Designing a small helical binder for a bacterial EVE domain

An arginine on a surface loop is the landmark of this site on the target, an EVE domain-containing protein from bacteria. The binder is a 68-residue miniprotein that faces it with two helices. The structures and binding effects described here may be plausible, but all are computed, not measured.

Target sequence: MARAHWLVKSEPSTYSWDDLVREGGTRWDGVRNPVARGHLAAMKKGDLVLVYHSGEGKCVVGIARVAREAYPDPTSADGKWTAVDLEPVKPLKRPVTLAEIRGERALGDLPLVRQPRLSVMPVPKAQYERLLDLGNAPARAPRRSGGSVGSGDAGA

Starting binder: DEKERELRELAEEYRTFFVDISKALERGFRAVESGEATEADIKELRRLERQRKRQDRYMLRELEDILQ

Here is the predicted structure of the unmutated complex.
Amino acid sequence: MARAHWLVKSEPSTYSWDDLVREGGTRWDGVRNPVARGHLAAMKKGDLVLVYHSGEGKCVVGIARVAREAYPDPTSADGKWTAVDLEPVKPLKRPVTLAEIRGERALGDLPLVRQPRLSVMPVPKAQYERLLDLGNAPARAPRRSGGSVGSGDAGA
Amino acid sequence: DEKERELRELAEEYRTFFVDISKALERGFRAVESGEATEADIKELRRLERQRKRQDRYMLRELEDILQ
Repeated sequence: MARAHWLVKSEPSTYSWDDLVREGGTRWDGVRNPVARGHLAAMKKGDLVLVYHSGEGKCVVGIARVAREAYPDPTSADGKWTAVDLEPVKPLKRPVTLAEIRGERALGDLPLVRQPRLSVMPVPKAQYERLLDLGNAPARAPRRSGGSVGSGDAGA
Repeated sequence: DEKERELRELAEEYRTFFVDISKALERGFRAVESGEATEADIKELRRLERQRKRQDRYMLRELEDILQ
């Protein structure tokens, strides 16, 4: 069975990628959007999850993994809401900004772009791989010399 | 219109969250009041307070984005 890929949003001033790494994992709870609930319910242990910093950061910063499949969210009074557990895998070599993602035609139909209020979403494998390519490659400065590099080769 | 729909959906999501978090906080504070709260209960109360503050800040930002 092919491993699925997802993205979750977190406000870094309250729970950042660094917090996730420090704790070695966390309960991902408090989700109260029905569409996001459905996505949590579809996650399988071992699925890979991009962590996106919302708010002022607006960038994908790291890769997590589903450590525990969907279970009743302990903060849900009526038991109808869902949590998963996530654990960190590794940071991206560099953050991939929302602006960069919007500039990629192949990524334009991601819910991250099309549904900005959705905090949990699927990422098709090809788009997941494109995002990783952006984060693993040095930033290209197609119209400005030296934009990504301060070394002597930026002059070319 | 689209903005009205977005505002309505955002408000409902926040209201649902607020009701749940308030009930969870109430349960935790009842344990404190009764003298039965454990260290785990105190940690959960701190976590719930942080989560509520995060959601309040998120909600305000999203409202501002919709309304410009």

That arginine is the target's Arg32, and the binder's Glu13, Thr16, Phe17 and Asp20 gather around it from the first helix. Each round edits the running best, which at first is the starting binder.

1. Isoleucine in place of Phe17, histidine in place of Arg61 and glutamate in place of Ile66: keep or toss? Toss; predicted binding worsens sharply, and the binder finds no reliable placement. On the first helix, Phe17 lies against the target's Gly30 and Arg32. On the second, Arg61 pairs with the target's Glu11 and Ile66 touches its Arg117. An aromatic ring, a salt bridge and a nonpolar contact go together, so no single edit can be blamed.

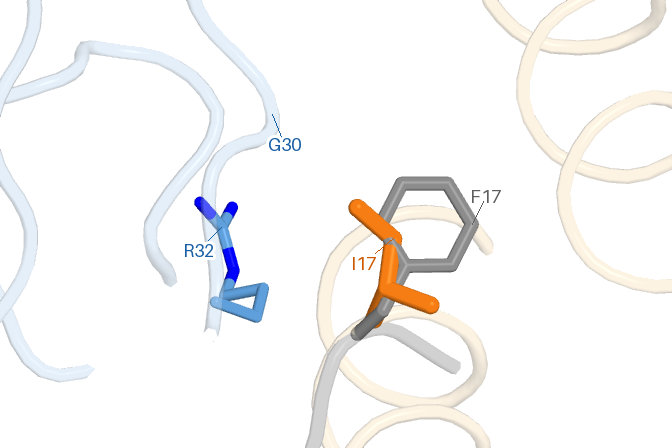
Isoleucine in place of Phe17 near the target's Gly30 and Arg32, with the old side chain gray, the new one orange and target residues blue. In every panel, a dashed line is a polar contact in that particular model; the description keeps to bonds found in a majority of the models.

2. Tighter or looser binding after valine in place of Ala24? Much tighter, by prediction, and this becomes the running best. The first-helix alanine has no lasting contact, whereas valine reaches the target's Ala77. The binder also shifts, bringing its Ile21 onto the target's Thr75 and its Glu6 onto the target's Arg117. A slightly larger nonpolar group probably fills a gap beside the loop.

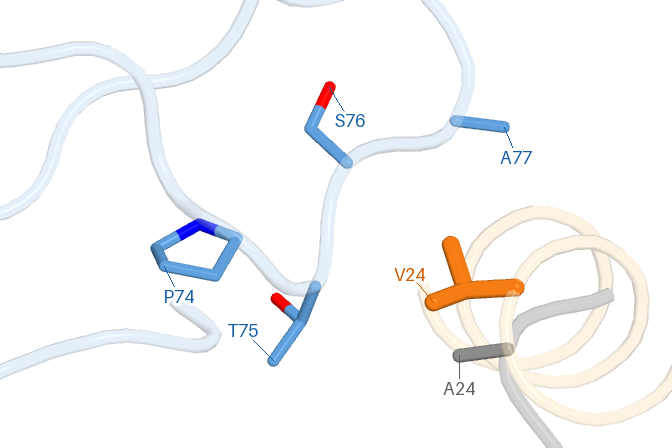
Valine in place of Ala24, with the target's Pro74 to Ala77.

3. True or false: compared with the running best, methionine in place of Glu62 changes binding very little. False; computed binding deteriorates greatly. From the second helix, Glu62 forms a salt bridge with the target's Arg117. Methionine still touches that arginine but cannot balance its charge, which may explain the loss. The binder's Val24 and Arg27 also let go of the target's Ala77.

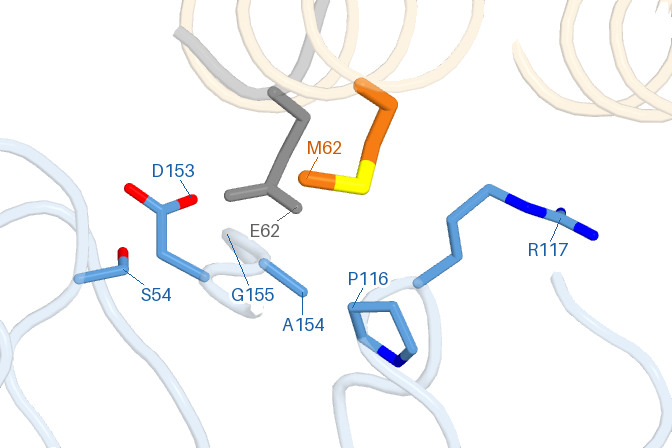
Methionine in place of Glu62, with target residues including Pro116 and Arg117.

4. Is lysine in place of Asp65 expected to enhance or reduce affinity? It is expected to reduce it substantially. Late in the second helix, Asp65 makes salt bridges with the target's Lys58 and Arg117. Lysine finds no stable partner, presumably because it brings positive charge to an already positive patch. Several first-helix contacts disappear too.

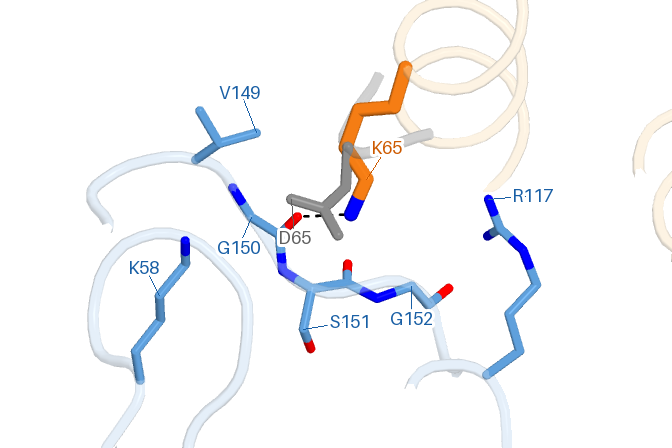
Lysine in place of Asp65, with the target's Lys58, Arg117 and Val149 to Gly152.

5. Would histidine in place of Val24 likely compromise the binder's hold? Yes, severely in the prediction. Valine rests against the target's Ala77, while the histidine variant has no dependable binding position. With alanine also inferior, this spot seems to suit a compact nonpolar branch better than a larger, polar ring.

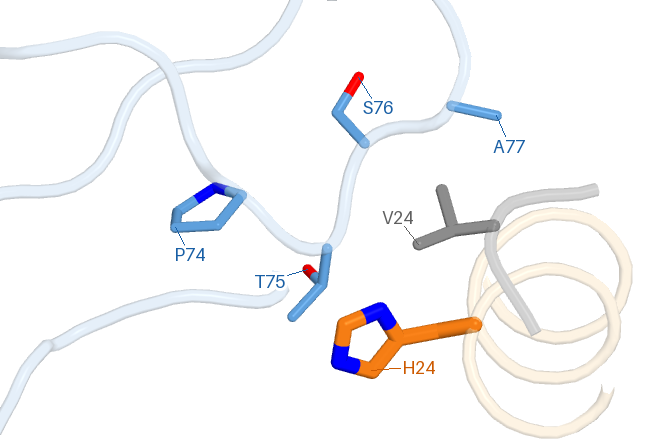
Histidine in place of Val24, beside the target's Pro74 to Ala77.

6. Arginine in place of Leu48: keep or toss? Toss; modelled binding is far worse. This second-helix leucine sits against the target's Thr75, and with arginine the complex becomes uncertain. A long, charged side chain may be hard to accommodate where leucine covers the loop.

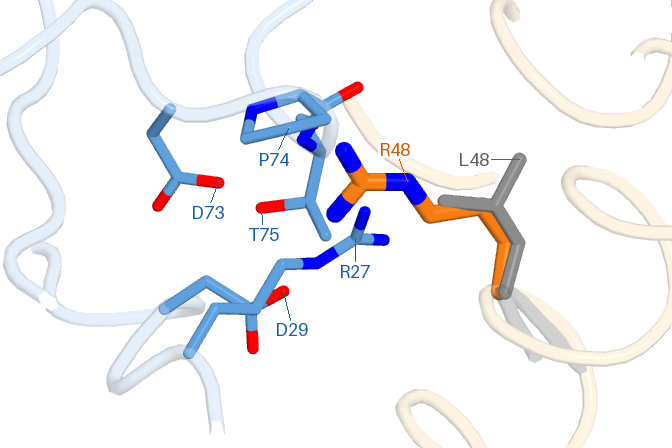
Arginine in place of Leu48, overlaid on the earlier pose, with target residues including Pro74 and Thr75.

7. Tighter or looser after valine in place of Leu10? Tighter, the prediction says, and the edit is carried forward. Leucine at this first-helix position makes no consistent contact, but valine settles against the target's Arg117. The shorter branch may fit better along the arginine, whose stem offers some nonpolar surface.

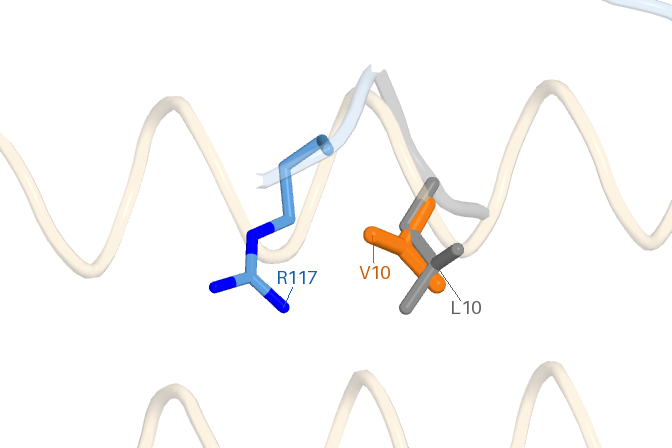
Valine in place of Leu10, with the target's Arg117.

8. True or false: leucine in place of Arg27, glutamine in place of Glu44 and threonine in place of Glu62 together change binding very little. False; predicted binding falls steeply, with no trustworthy placement. The binder's Arg27, on the first helix, hydrogen-bonds to the backbone of the target's Ala77. On the second, Glu44 pairs with the target's own Arg27, and Glu62 with its Arg117. All three charges vanish at once, so their shares cannot be separated.

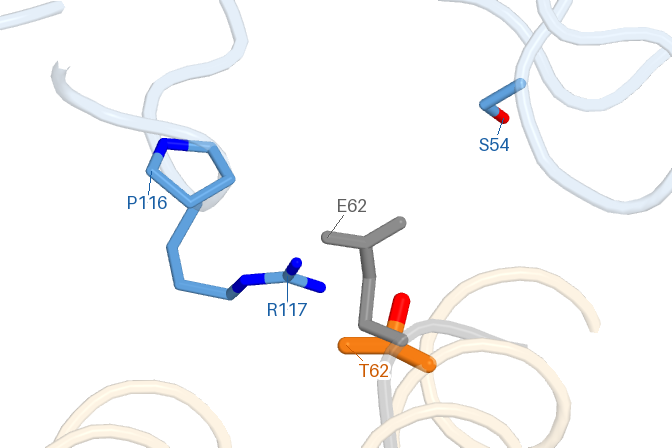
Threonine in place of Glu62, overlaid on the earlier pose, with the target's Ser54, Pro116 and Arg117.

9. Should alanine in place of Arg54 enhance or reduce affinity? A large reduction is expected. From the second helix, Arg54 lies across the target's Thr14 and Tyr15, while alanine reaches only Thr14. The binder moves, and its Val24 slides from the target's Ala77 to Thr75. The arginine's length probably helps keep the binder seated.

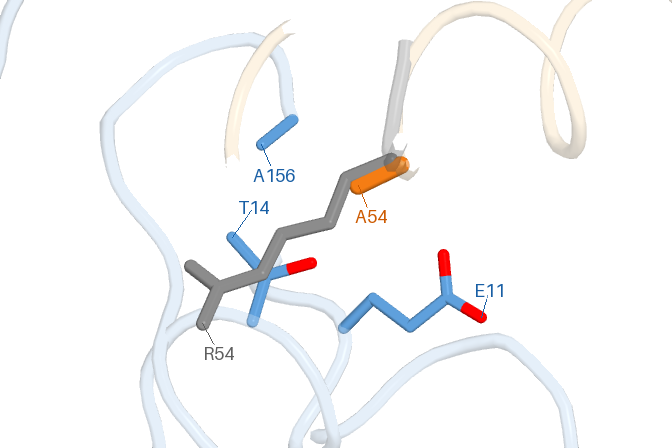
Alanine in place of Arg54, with the old binder overlaid on the new pose and the target's Glu11, Thr14 and Ala156.

10. Would tryptophan in place of Glu44 likely compromise the hold? Yes, the modelled hold weakens greatly. Tryptophan gives up the salt bridge to the target's Arg27 and leans on its Pro74, while the binder's Gln51 loses contact with the target's Asp29. Added ring surface apparently does not repay the lost charge pair.

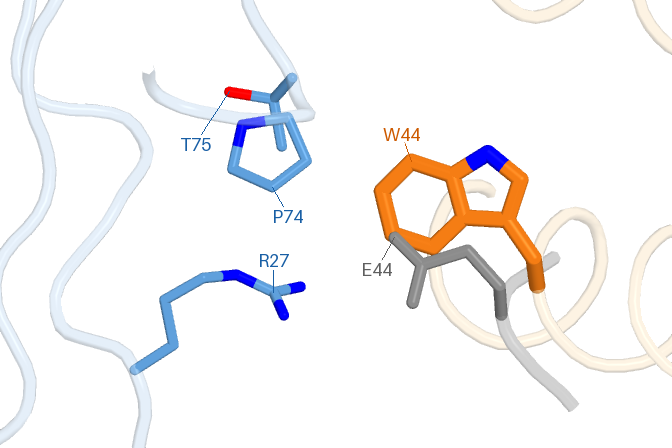
Tryptophan in place of Glu44, with the target's Arg27, Pro74 and Thr75.

11. Glutamine in place of Glu13, arginine in place of Gln51 and aspartate in place of Glu62: keep or toss? Keep; predicted binding improves, and all three enter the running best. On the first helix, Gln13 retains the target's Arg32 and trades its Asn33 for Gly152. On the second, Gln51 hydrogen-bonds to the target's Asp29, whereas Arg51 adds a salt bridge there and bonds to the backbone of Ala154 and Ala156 in the target's tail. Asp62 leaves the target's Arg117 for Gly150 and Gly152, and the binder's Asp65 loses its salt bridges. Engaging the tail may outweigh those losses, though no edit can claim the gain alone.

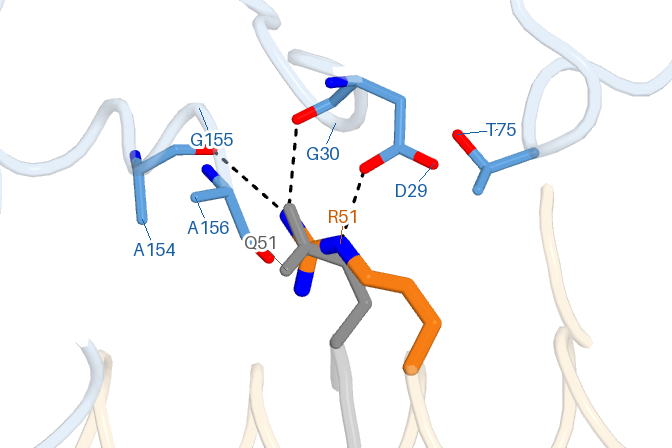
Arginine in place of Gln51, with target residues including Asp29, Ala154 and Ala156.

12. Tighter or looser after methionine in place of Glu6? Much looser, as computed. Early in the first helix, Glu6 now forms a salt bridge with the target's Arg117, and methionine keeps no regular contact. With the binder's Asp62 and Asp65 no longer paired with that arginine, this glutamate may be its main anchor.

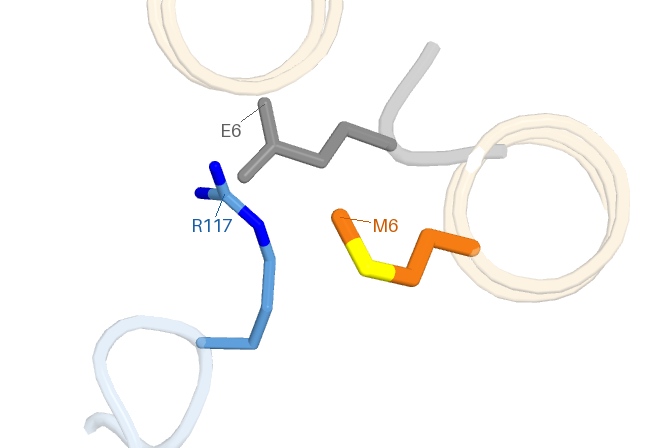
Methionine in place of Glu6, with the target's Arg117.

13. True or false: serine in place of Val10 changes binding very little. False; predicted binding drops markedly. Valine by now only grazes the target's Arg117 and Gly152, while serine hydrogen-bonds to Arg117, so the local contacts do not explain the result. Farther away, the binder's Leu48 loses the target's Pro74, and its Arg51 loses a bond to the target's Ala156. Serine's weaker tendency to form helices could contribute.

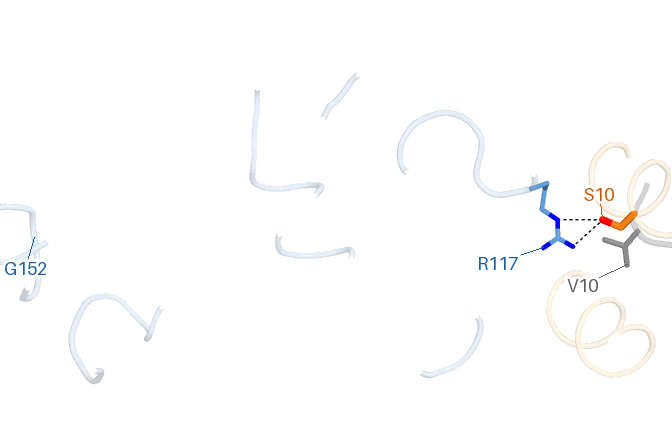
Serine in place of Val10, with the target's Arg117 and Gly152.

14. Is methionine in place of Glu44 expected to enhance or reduce affinity? To reduce it greatly, and the binder has no convincing position on the target. Methionine has roughly glutamate's reach but cannot form its salt bridge with the target's Arg27, which suggests that length alone is insufficient.

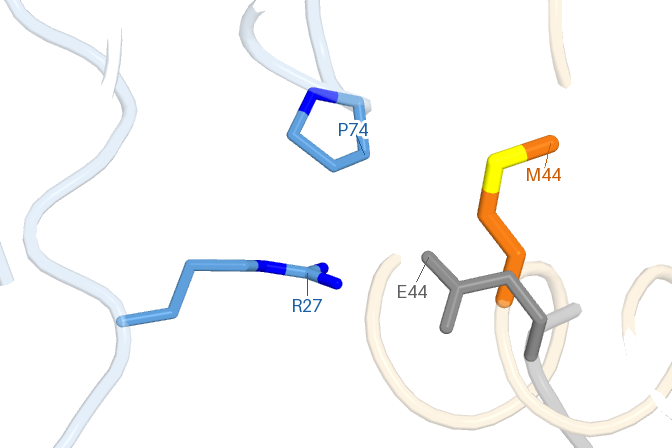
Methionine in place of Glu44, overlaid on the earlier pose, with the target's Arg27 and Pro74.

15. Would glutamate in place of Thr16, histidine in place of Arg47 and arginine in place of Gln55 likely compromise the hold? Yes, heavily in the prediction, and the placement becomes doubtful. Thr16, on the first helix, touches the target's Arg32. On the second, Arg47 lies against the target's Arg27, and Gln55 just brushes its Gly30 and Ala154. The edits redistribute charge and bulk, but this round cannot single out a cause.

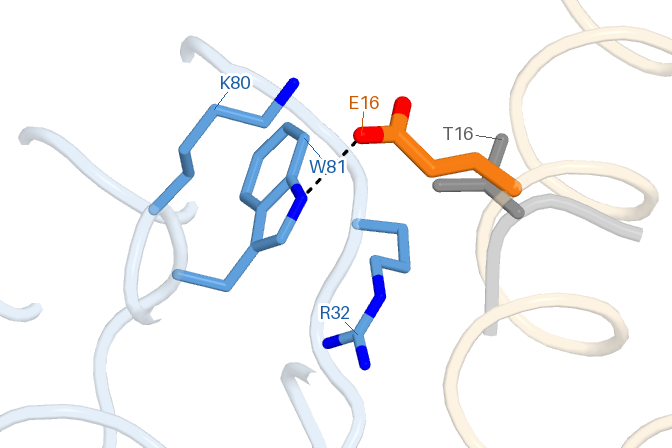
Glutamate in place of Thr16, with the target's Arg32, Lys80 and Trp81.

16. Serine in place of Glu44: keep or toss? Toss; computed binding is far poorer, and no clear arrangement emerges. Serine is polar but short and uncharged, so it cannot replace the salt bridge to the target's Arg27. Bulky, flexible and small replacements have all fared badly here, pointing to the negative charge as what matters.

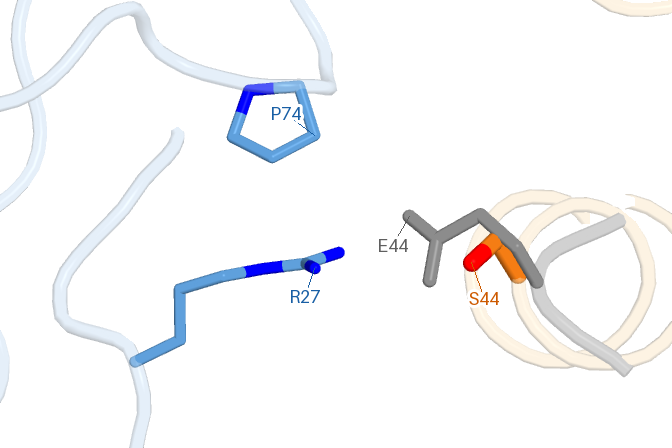
Serine in place of Glu44, overlaid on the earlier pose, with the target's Arg27 and Pro74.

17. Tighter or looser after histidine in place of Arg47 on its own? Much looser, by prediction. Histidine relieves the like-charge approach to the target's Arg27 and hydrogen-bonds to both that residue and Asp29, so the local chemistry does not account for the drop. The cost may lie on the first helix, where Tyr14, Phe17 and Asp20 lose contact with the target's Gly152, Thr75 and Arg32, respectively.

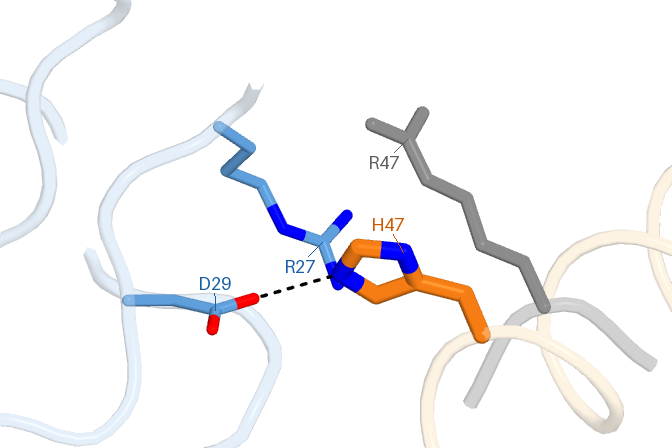
Histidine in place of Arg47, with the target's Arg27 and Asp29.

The best design overall comes from round 11 and carries Val10, Gln13, Val24, Arg51 and Asp62. It is predicted to bind far better than the starting binder, with a confidently modelled interface.

Final binder: DEKERELREVAEQYRTFFVDISKVLERGFRAVESGEATEADIKELRRLERRRKRQDRYMLRDLEDILQ

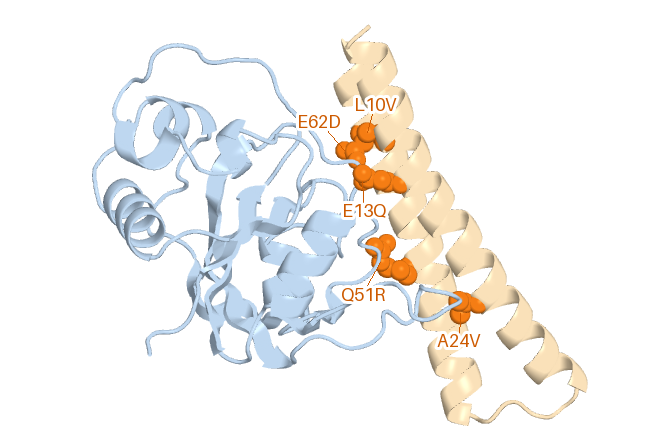
The final complex, with the target pale blue, the binder pale orange and the side chains that differ from the start as orange spheres.

What does this target want from a binder? The predictions favor acids facing its arginines: the binder's Glu44 at the target's Arg27, and Glu6 at its Arg117. The binder's Asp20 pairs with the target's Arg32, flanked by Thr16 and Phe17, though none of these is tested alone. Against the target's loop from Pro74 to Ala77, the predictions favor nonpolar side chains of modest size, notably the binder's Val24 and Leu48. Valine also suits binder position 10.

Along the second helix, they favor keeping the long arginines at 47 and 54 and the acid at 65. Arg51 and Asp62, which engage the target's tail, are supported only as a set with Gln13. The edits to avoid are those that remove these acids, shorten these arginines, or put large polar groups at 24 or 48. A new hydrogen bond is no guarantee of better predicted binding when contacts elsewhere are lost.